Biochemist: Which surface of the accessory Sec system protein Asp3 from Macrococcus does this 84-residue minibinder cover?

Target, possibly one domain of the protein: MNNIYNIYWNNIDKITFLYGTKLKFVNRCVEFENFQIPAGITIHLWRMKTSFYNNRIHPSLPLLSRNEYYTVQFKYECKPENGIYFVIEFYKKNDEIIETLIVQDKEVDFVYPENADYYQIKMMSASVNQLKFDCITLTHQQLLMDMSNAIDIYNRWSNEVL

Starting binder: SFILEKLRYAVENLPEDVLKDFVRELGRRYAKSGEDEELVRRALEAIERGDEERATEALYEFVRRNGVTYMDLYNVLMEVLARH

The predicted pose of the binder on its target:
């Protein structure tokens, strides 16, 4: 199981066709501009599952382990500063929603629910005008590359050498 | 938060000279504005006076504002440790 996943925009959404939208991909980052976008519109959707109608689109979200702890960080800049937010939704196999997380900060910690079959992440407009989006980073909190452990080892080693 | 607690551990447990280099390197790589440079200065000043809480707060705000990931933090830490 990987500790860290980087999740990119990857594909064009319906928002591209909204009047006044400028969307540009630079390497895997996205530059978005629309000065007339309403609040509450979904700007981009990341899915764990491919839909029946999108058989050429790979899943953009990794498989997570139930009851395990994760940190998600959103790497972006936007104008106005609070012009977007994120919604994470967890679903049962029958598509009933289990839980919704509304994330207005650039990061959130969560537990992947025991009864979740899949999840989605939505980027939502809070009347954003300009957005420069890099990626989403998911970190599994049960770490192989642990800063605390590295610090402890360094301190132990340094004391022995002095 | 997970990131905050890892930064707190670093502030509390790294030798002062190593911790200052860690903060300086984060500033060098990720600061985008004068506000970011002010957070770095605030963290360094707090470290020098032994104010671990203020140092942690300034460092965490810097990391959060600039989208510094856990892997970024780990990599910078390892590079700084290797120099000491």
């Amino acid at each position: 199981m990987n500790n860290i996943y980087n999740i990119y925009w990857n594909n064009i959404d319906k928002i591209t066709f909204l009047y006044g939208t400028k969307l540009k991909f630079v390497n895997r980052c996205v530059e978005f501009e629309n000065f007339q976008i309403p609040a509450g519109i979904t700007i981009h959707l990341w899915r764990m599952k491919t839909s029946f109608y999108n058989n050429r689109i790979h899943p953009s979200l990794p498989l997570l382990s139930r009851n395990e702890y994760y940190t998600v960080q959103f790497k972006y800049e936007c104008k106005p500063e609070n012009g977007i937010y994120f919604v994470i939704e967890f679903y049962k196999k029958n598509d009933e929603i289990i839980e919704t997380l509304i994330v207005q900060d650039k990061e959130v910690d969560f537990v992947y629910p025991e009864n979740a079959d899949y999840y989605q992440i939505k980027m939502m407009s809070a009347s954003v005008n300009q957005l420069k989006f890099d990626c989403i980073t998911l970190t599994h909190q049960q770490l192989l590359m642990d800063m605390s452990n590295a610090i402890d080892i360094y301190n132990r080693w340094s004391n022995e050498v002095l | 938060s997970f990131i905050l607690e890892k930064l707190r551990y670093a502030v509390e447990n790294l030798p002062e000279d190593v911790l200052k280099d860690f903060v300086r390197e984060l500033g060098r790589r990720y600061a985008k504005s004068g506000e970011d440079e002010e957070l770095v200065r605030r963290a360094l000043e707090a470290i020098e006076r032994g104010d671990e809480e203020r140092a942690t707060e300034a460092l965490y705000e810097f990391v959060r504002r600039n989208g510094v990931t856990y892997m970024d933090l780990y990599n910078v830490l390892m590079e700084v440790l290797a120099r000491h």

Structural biologist: It covers the target helix carrying M147, I151 and Y154, the loop before it, and strands bearing Q73, E107 and D109. Every structure and outcome here is computed, not measured.

Biochemist: What happens with the binder edits R64A and L73Y?

Structural biologist: The design ranks far worse than the start. R64, in the binder's fourth helix, forms a salt bridge with target D105, and L73, in the fifth, rests against target M147. Alanine removes the charge and tyrosine adds bulk, but no reliable pose emerges, and either could be responsible.

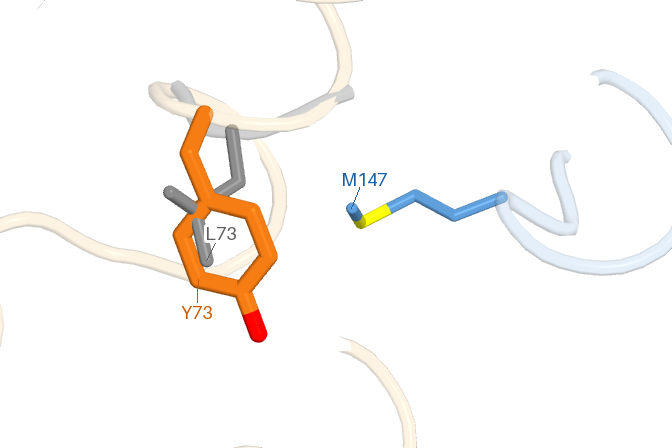
L73Y near target M147, with the variant overlaid on the earlier pose, the old side chain gray, the new one orange and target residues blue. These views use one predicted model apiece and draw its polar contacts as dashes; the description keeps to bonds found in a majority of the models.

Biochemist: And R64K alone?

Structural biologist: It ranks worse, so the start stays. Lysine keeps the charge but makes no consistent target contact. The pose shifts, and binder S1 and F2 lose their hydrogen bonds to target E107 and D109, with F2 also leaving Q141.

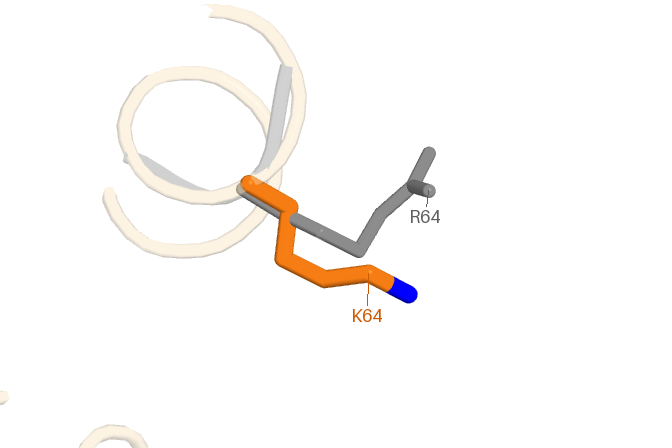
R64K, with the old binder overlaid on the new pose and no target residue close enough to draw.

Biochemist: How about F2Y with Y9L?

Structural biologist: That pair ranks far worse. In the starting first helix, F2 lies against target Q141 and L143, while Y9 covers S148, I151 and D152 and hydrogen-bonds to D152. Leucine has neither Y9's ring nor its hydroxyl, but the pose is uncertain and the effects can't be separated.

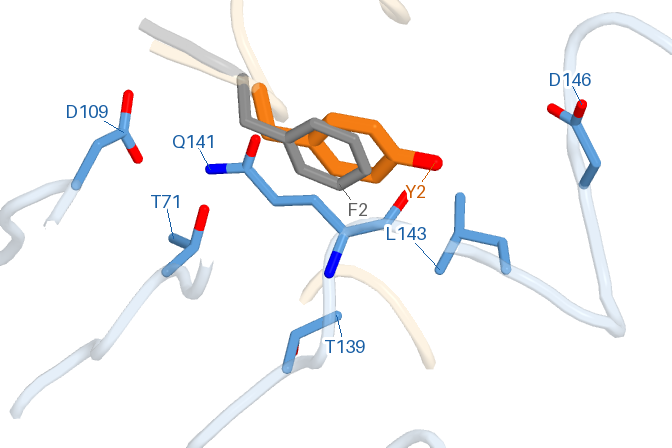
F2Y overlaid on the earlier pose, near target D109, Q141 and L143.

Biochemist: What about S1N with Y9F?

Structural biologist: The result ranks worse, without a dependable pose. Asparagine changes the reach of the terminal residue that hydrogen-bonds to target E107. Phenylalanine keeps Y9's ring but lacks the hydroxyl for bonding to D152, so two polar contacts are at stake together.

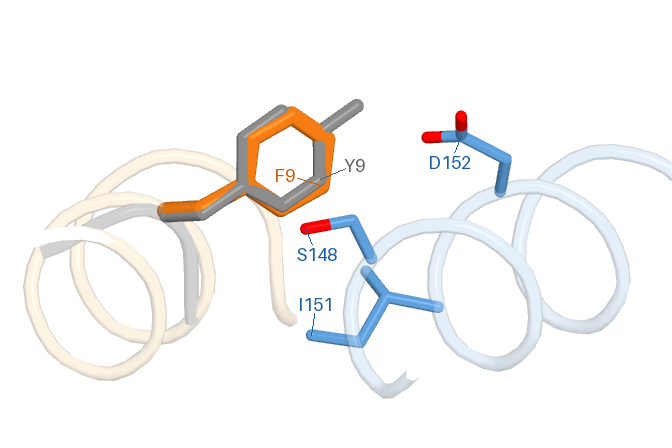
Y9F overlaid on the earlier pose, beside target S148, I151 and D152.

Biochemist: What does I3L do?

Structural biologist: It ranks worse than the start. I3, in the first helix, sits against target Q73, whereas leucine only grazes E107. The two are isomers, so isoleucine's branch near the backbone probably fits this spot better.

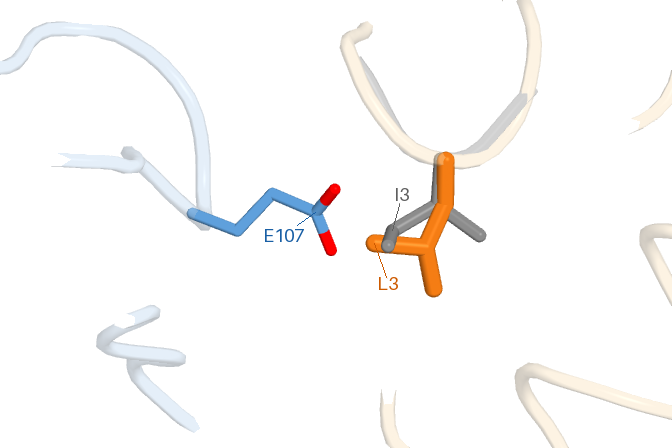
I3L near target E107, with the old binder overlaid on the new pose.

Biochemist: And Y9R with A10K?

Structural biologist: This design ranks far worse, and the start remains the best design so far. The edits replace Y9's broad contact with the target helix and put a long, charged chain where A10 brushes I151. Positive charges might seem suited to target D152, but no trustworthy pose shows them pairing with it.

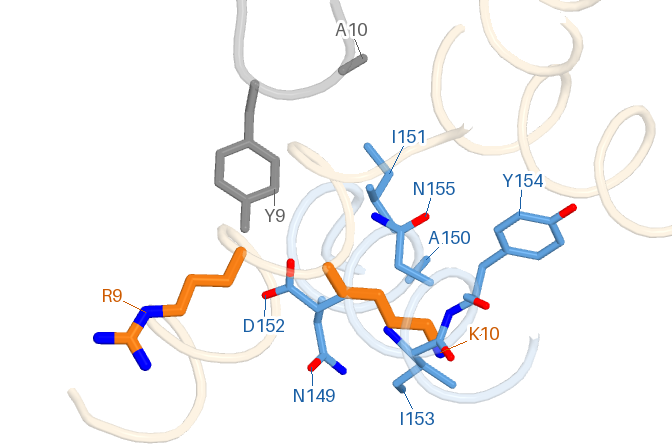
Y9R and A10K overlaid on the earlier pose, near target I151, D152 and N155.

Biochemist: How does L77Y fare?

Structural biologist: Far worse is how it ranks. L77, in the fifth helix, nestles against target M147 and I151, both nonpolar. A larger, rigid ring with a hydroxyl plausibly fits badly there, though the variant's pose is too uncertain to show it.

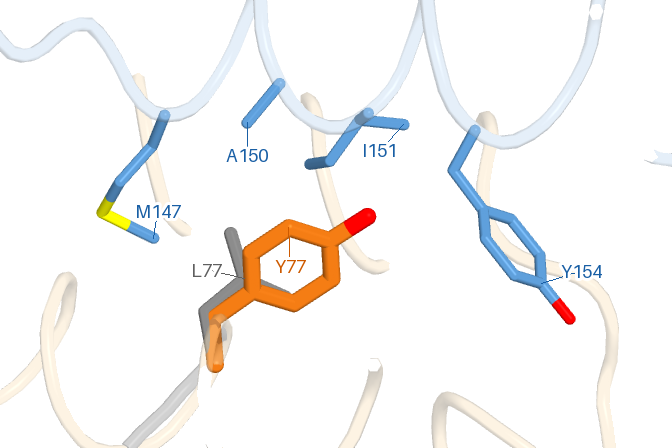
L77Y overlaid on the earlier pose, among target M147, A150, I151 and Y154.

Biochemist: What about F22Y with R64K?

Structural biologist: Together they rank better, giving a new best design so far. K64 keeps the salt bridge to target D105 and also lies against E107. Position 22, in the second helix, only skims M147 with either ring. Since R64K alone ranks worse, Y22 appears to help when lysine is present, but its contacts don't explain how.

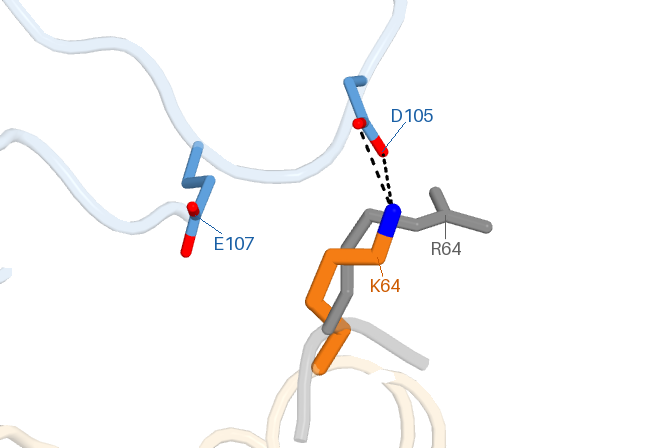
R64K beside target D105 and E107.

Biochemist: What does L81A do on that background?

Structural biologist: It ranks better, and joins F22Y and R64K in the best design so far. L81, late in the fifth helix, contacts target A150 and Y154, while alanine keeps only Y154. Binder M78 now reaches A150, and binder H84 leaves Y154. The smaller side chain may let the helix settle more comfortably.

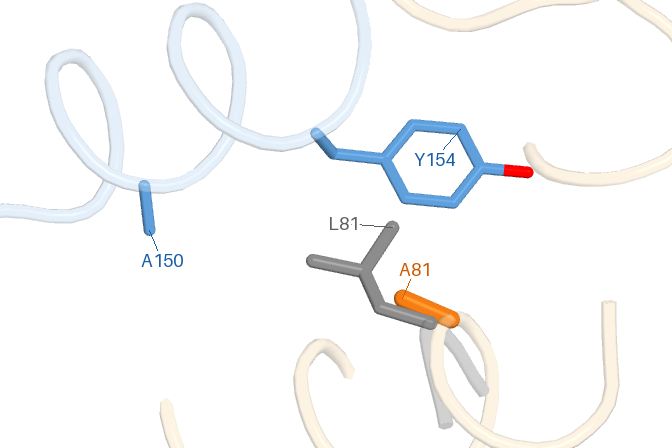
L81A beside target A150 and Y154.

Biochemist: And Y70F?

Structural biologist: That edit ranks far worse than the best design so far. Y70, early in the fifth helix, lies against target L144 and M147 and hydrogen-bonds to the backbone of M145 and M147. Phenylalanine keeps the packing but loses those bonds. Only a hydroxyl differs, which strongly suggests that it anchors the binder here.

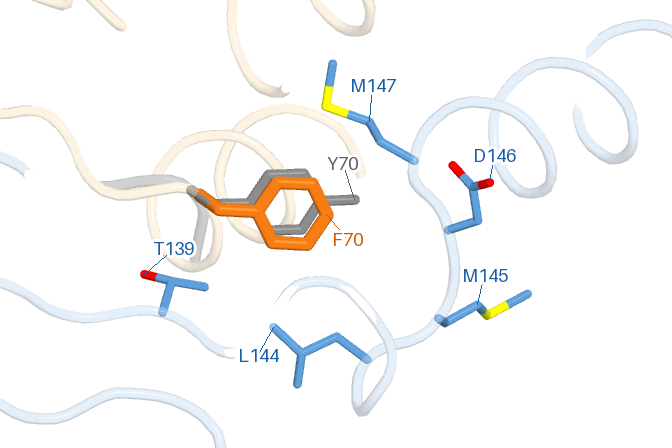
Y70F near target L144, M145 and M147.

Biochemist: How about T69L?

Structural biologist: It ranks worse and is dropped. T69, in the loop before the fifth helix, touches target I4 and T137, but leucine keeps only T137. Binder M71 picks up I4, while M78 loses A150. The longer side chain may nudge the helix out of position.

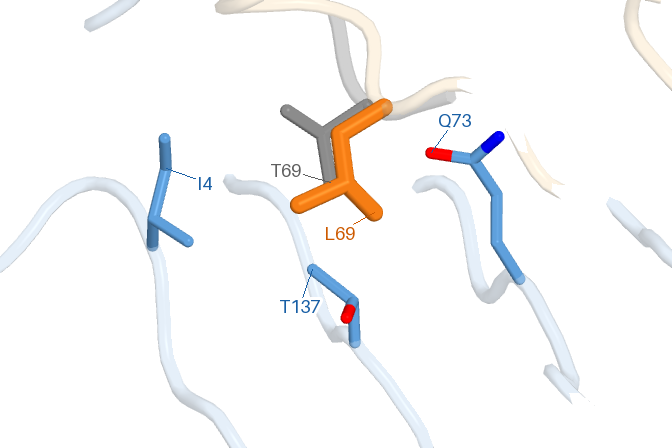
T69L near target I4, Q73 and T137.

Biochemist: What happens with K64R and Y74S?

Structural biologist: The combination ranks far worse, with no credible pose. Arginine replaces the lysine at target D105 and E107, and serine removes a fifth-helix ring spanning target M145, D146 and M147. The start accommodates arginine, so I suspect the lost ring, but neither edit is isolated.

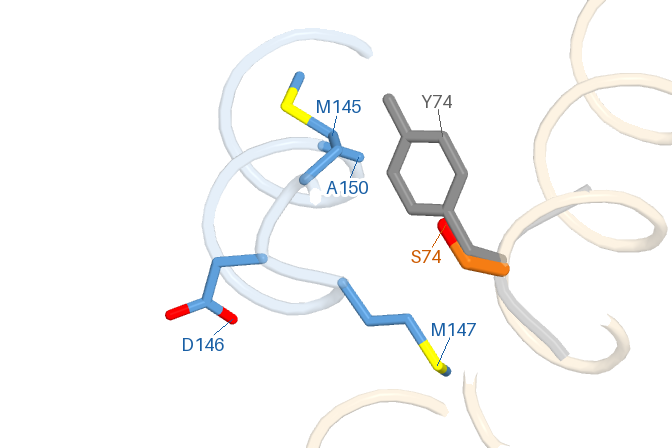
Y74S near target M145, D146 and M147.

Biochemist: And F2R with A10I?

Structural biologist: They rank far worse, again with an unreliable pose. In the best design so far, F2 rests against target Q141 and L144, its backbone bonded to D109, and A10 is just within reach of I151. Losing the ring or crowding I151 could each explain it.

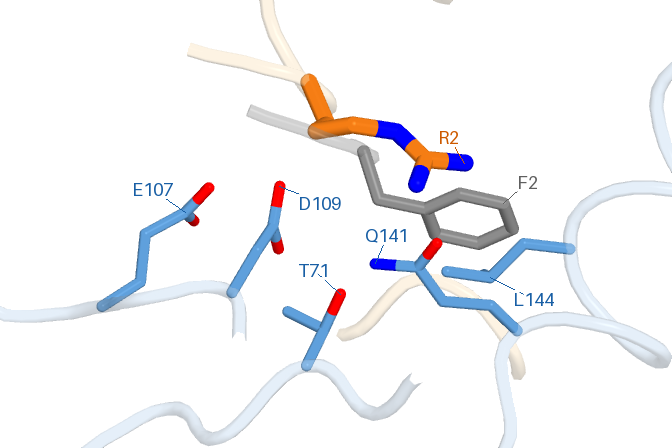
F2R near target D109, Q141 and L144.

Biochemist: What about F2Y with K32R?

Structural biologist: This design ranks about the same, so neither edit is carried forward. Y2 keeps all of F2's contacts. In a binder loop, K32 only brushes target K75 and E77, whereas arginine forms a salt bridge with E77. Meanwhile, binder M78 loses A150. Tyrosine seems tolerated at position 2, which casts suspicion on Y9L in the earlier pair, although the background differs.

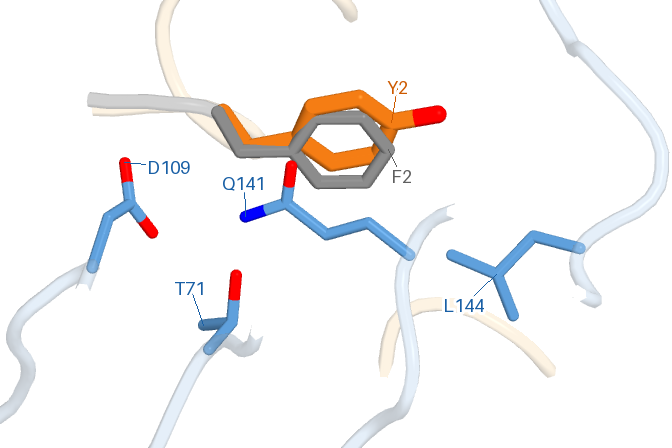
F2Y near target D109, Q141 and L144.

Biochemist: How do N13I and G67W fare?

Structural biologist: That design ranks far worse. N13, ending the first helix, makes a backbone hydrogen bond to target N155, and G67, in a loop, skims Q73 and K75. Isoleucine could disturb the helix end, or tryptophan could crowd the strand. Without a reliable pose, both remain guesses.

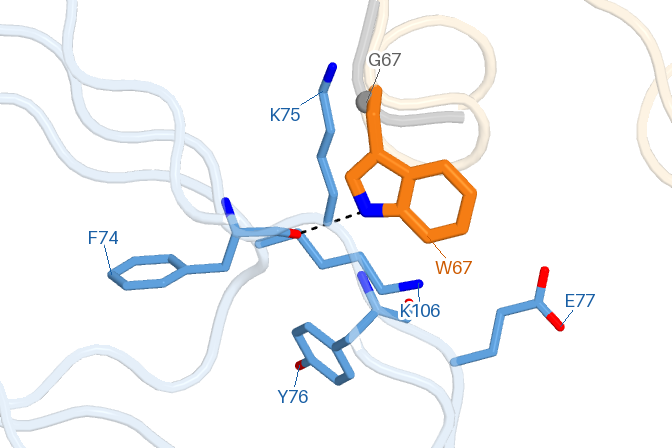
G67W near target F74, K75 and E77.

Biochemist: And I3T with G67S?

Structural biologist: The pair ranks far worse and is not kept. I3 packs against target T71 and Q73, while the smaller, polar threonine merely grazes T71 and E107. S67 gains a hydrogen bond to the target's F74 backbone and contact with K75, and binder M71 gains I4. Lost packing or lost glycine flexibility may outweigh those gains.

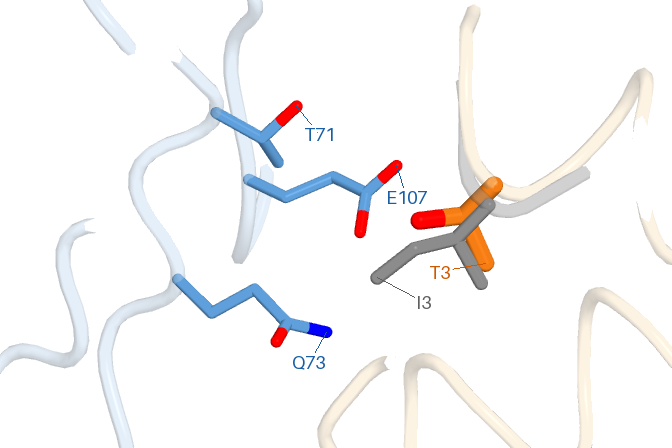
I3T near target T71, Q73 and E107.

Biochemist: Which design is best overall?

Structural biologist: The one carrying F22Y, R64K and L81A. It ranks far better than the start, and its interface is confidently predicted.

Final binder: SFILEKLRYAVENLPEDVLKDYVRELGRRYAKSGEDEELVRRALEAIERGDEERATEALYEFVKRNGVTYMDLYNVLMEVAARH

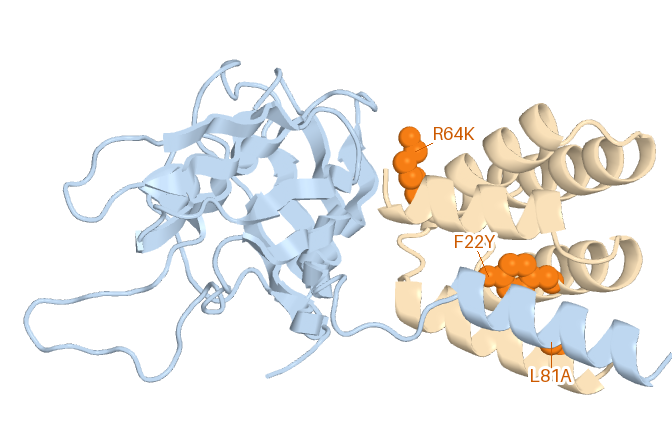
The whole final complex, with the target pale blue, the binder pale orange and side chains that differ from the start as orange spheres.

Biochemist: What does this target want from a binder?

Structural biologist: The predictions favor nonpolar packing along the target helix, secured by well-placed polar groups. The clearest case is tyrosine at binder position 70, bonding to the target backbone at M145 and M147. They also favor leucine at 77 against M147 and I151, a small alanine at 81 against Y154, isoleucine at 3 against T71 and Q73, and threonine at 69 against I4 and T137. Lysine at 64, facing D105 and E107, is favored when paired with tyrosine at 22.

On evidence from paired edits only, they favor keeping an aromatic ring at 2, tyrosines at 9 and 74, alanine at 10 and glycine at 67. They argue against removing Y70's hydroxyl, putting a bulky ring at 77, swapping leucine into 3 or 69, and assuming that an extra salt bridge or hydrogen bond will raise predicted affinity.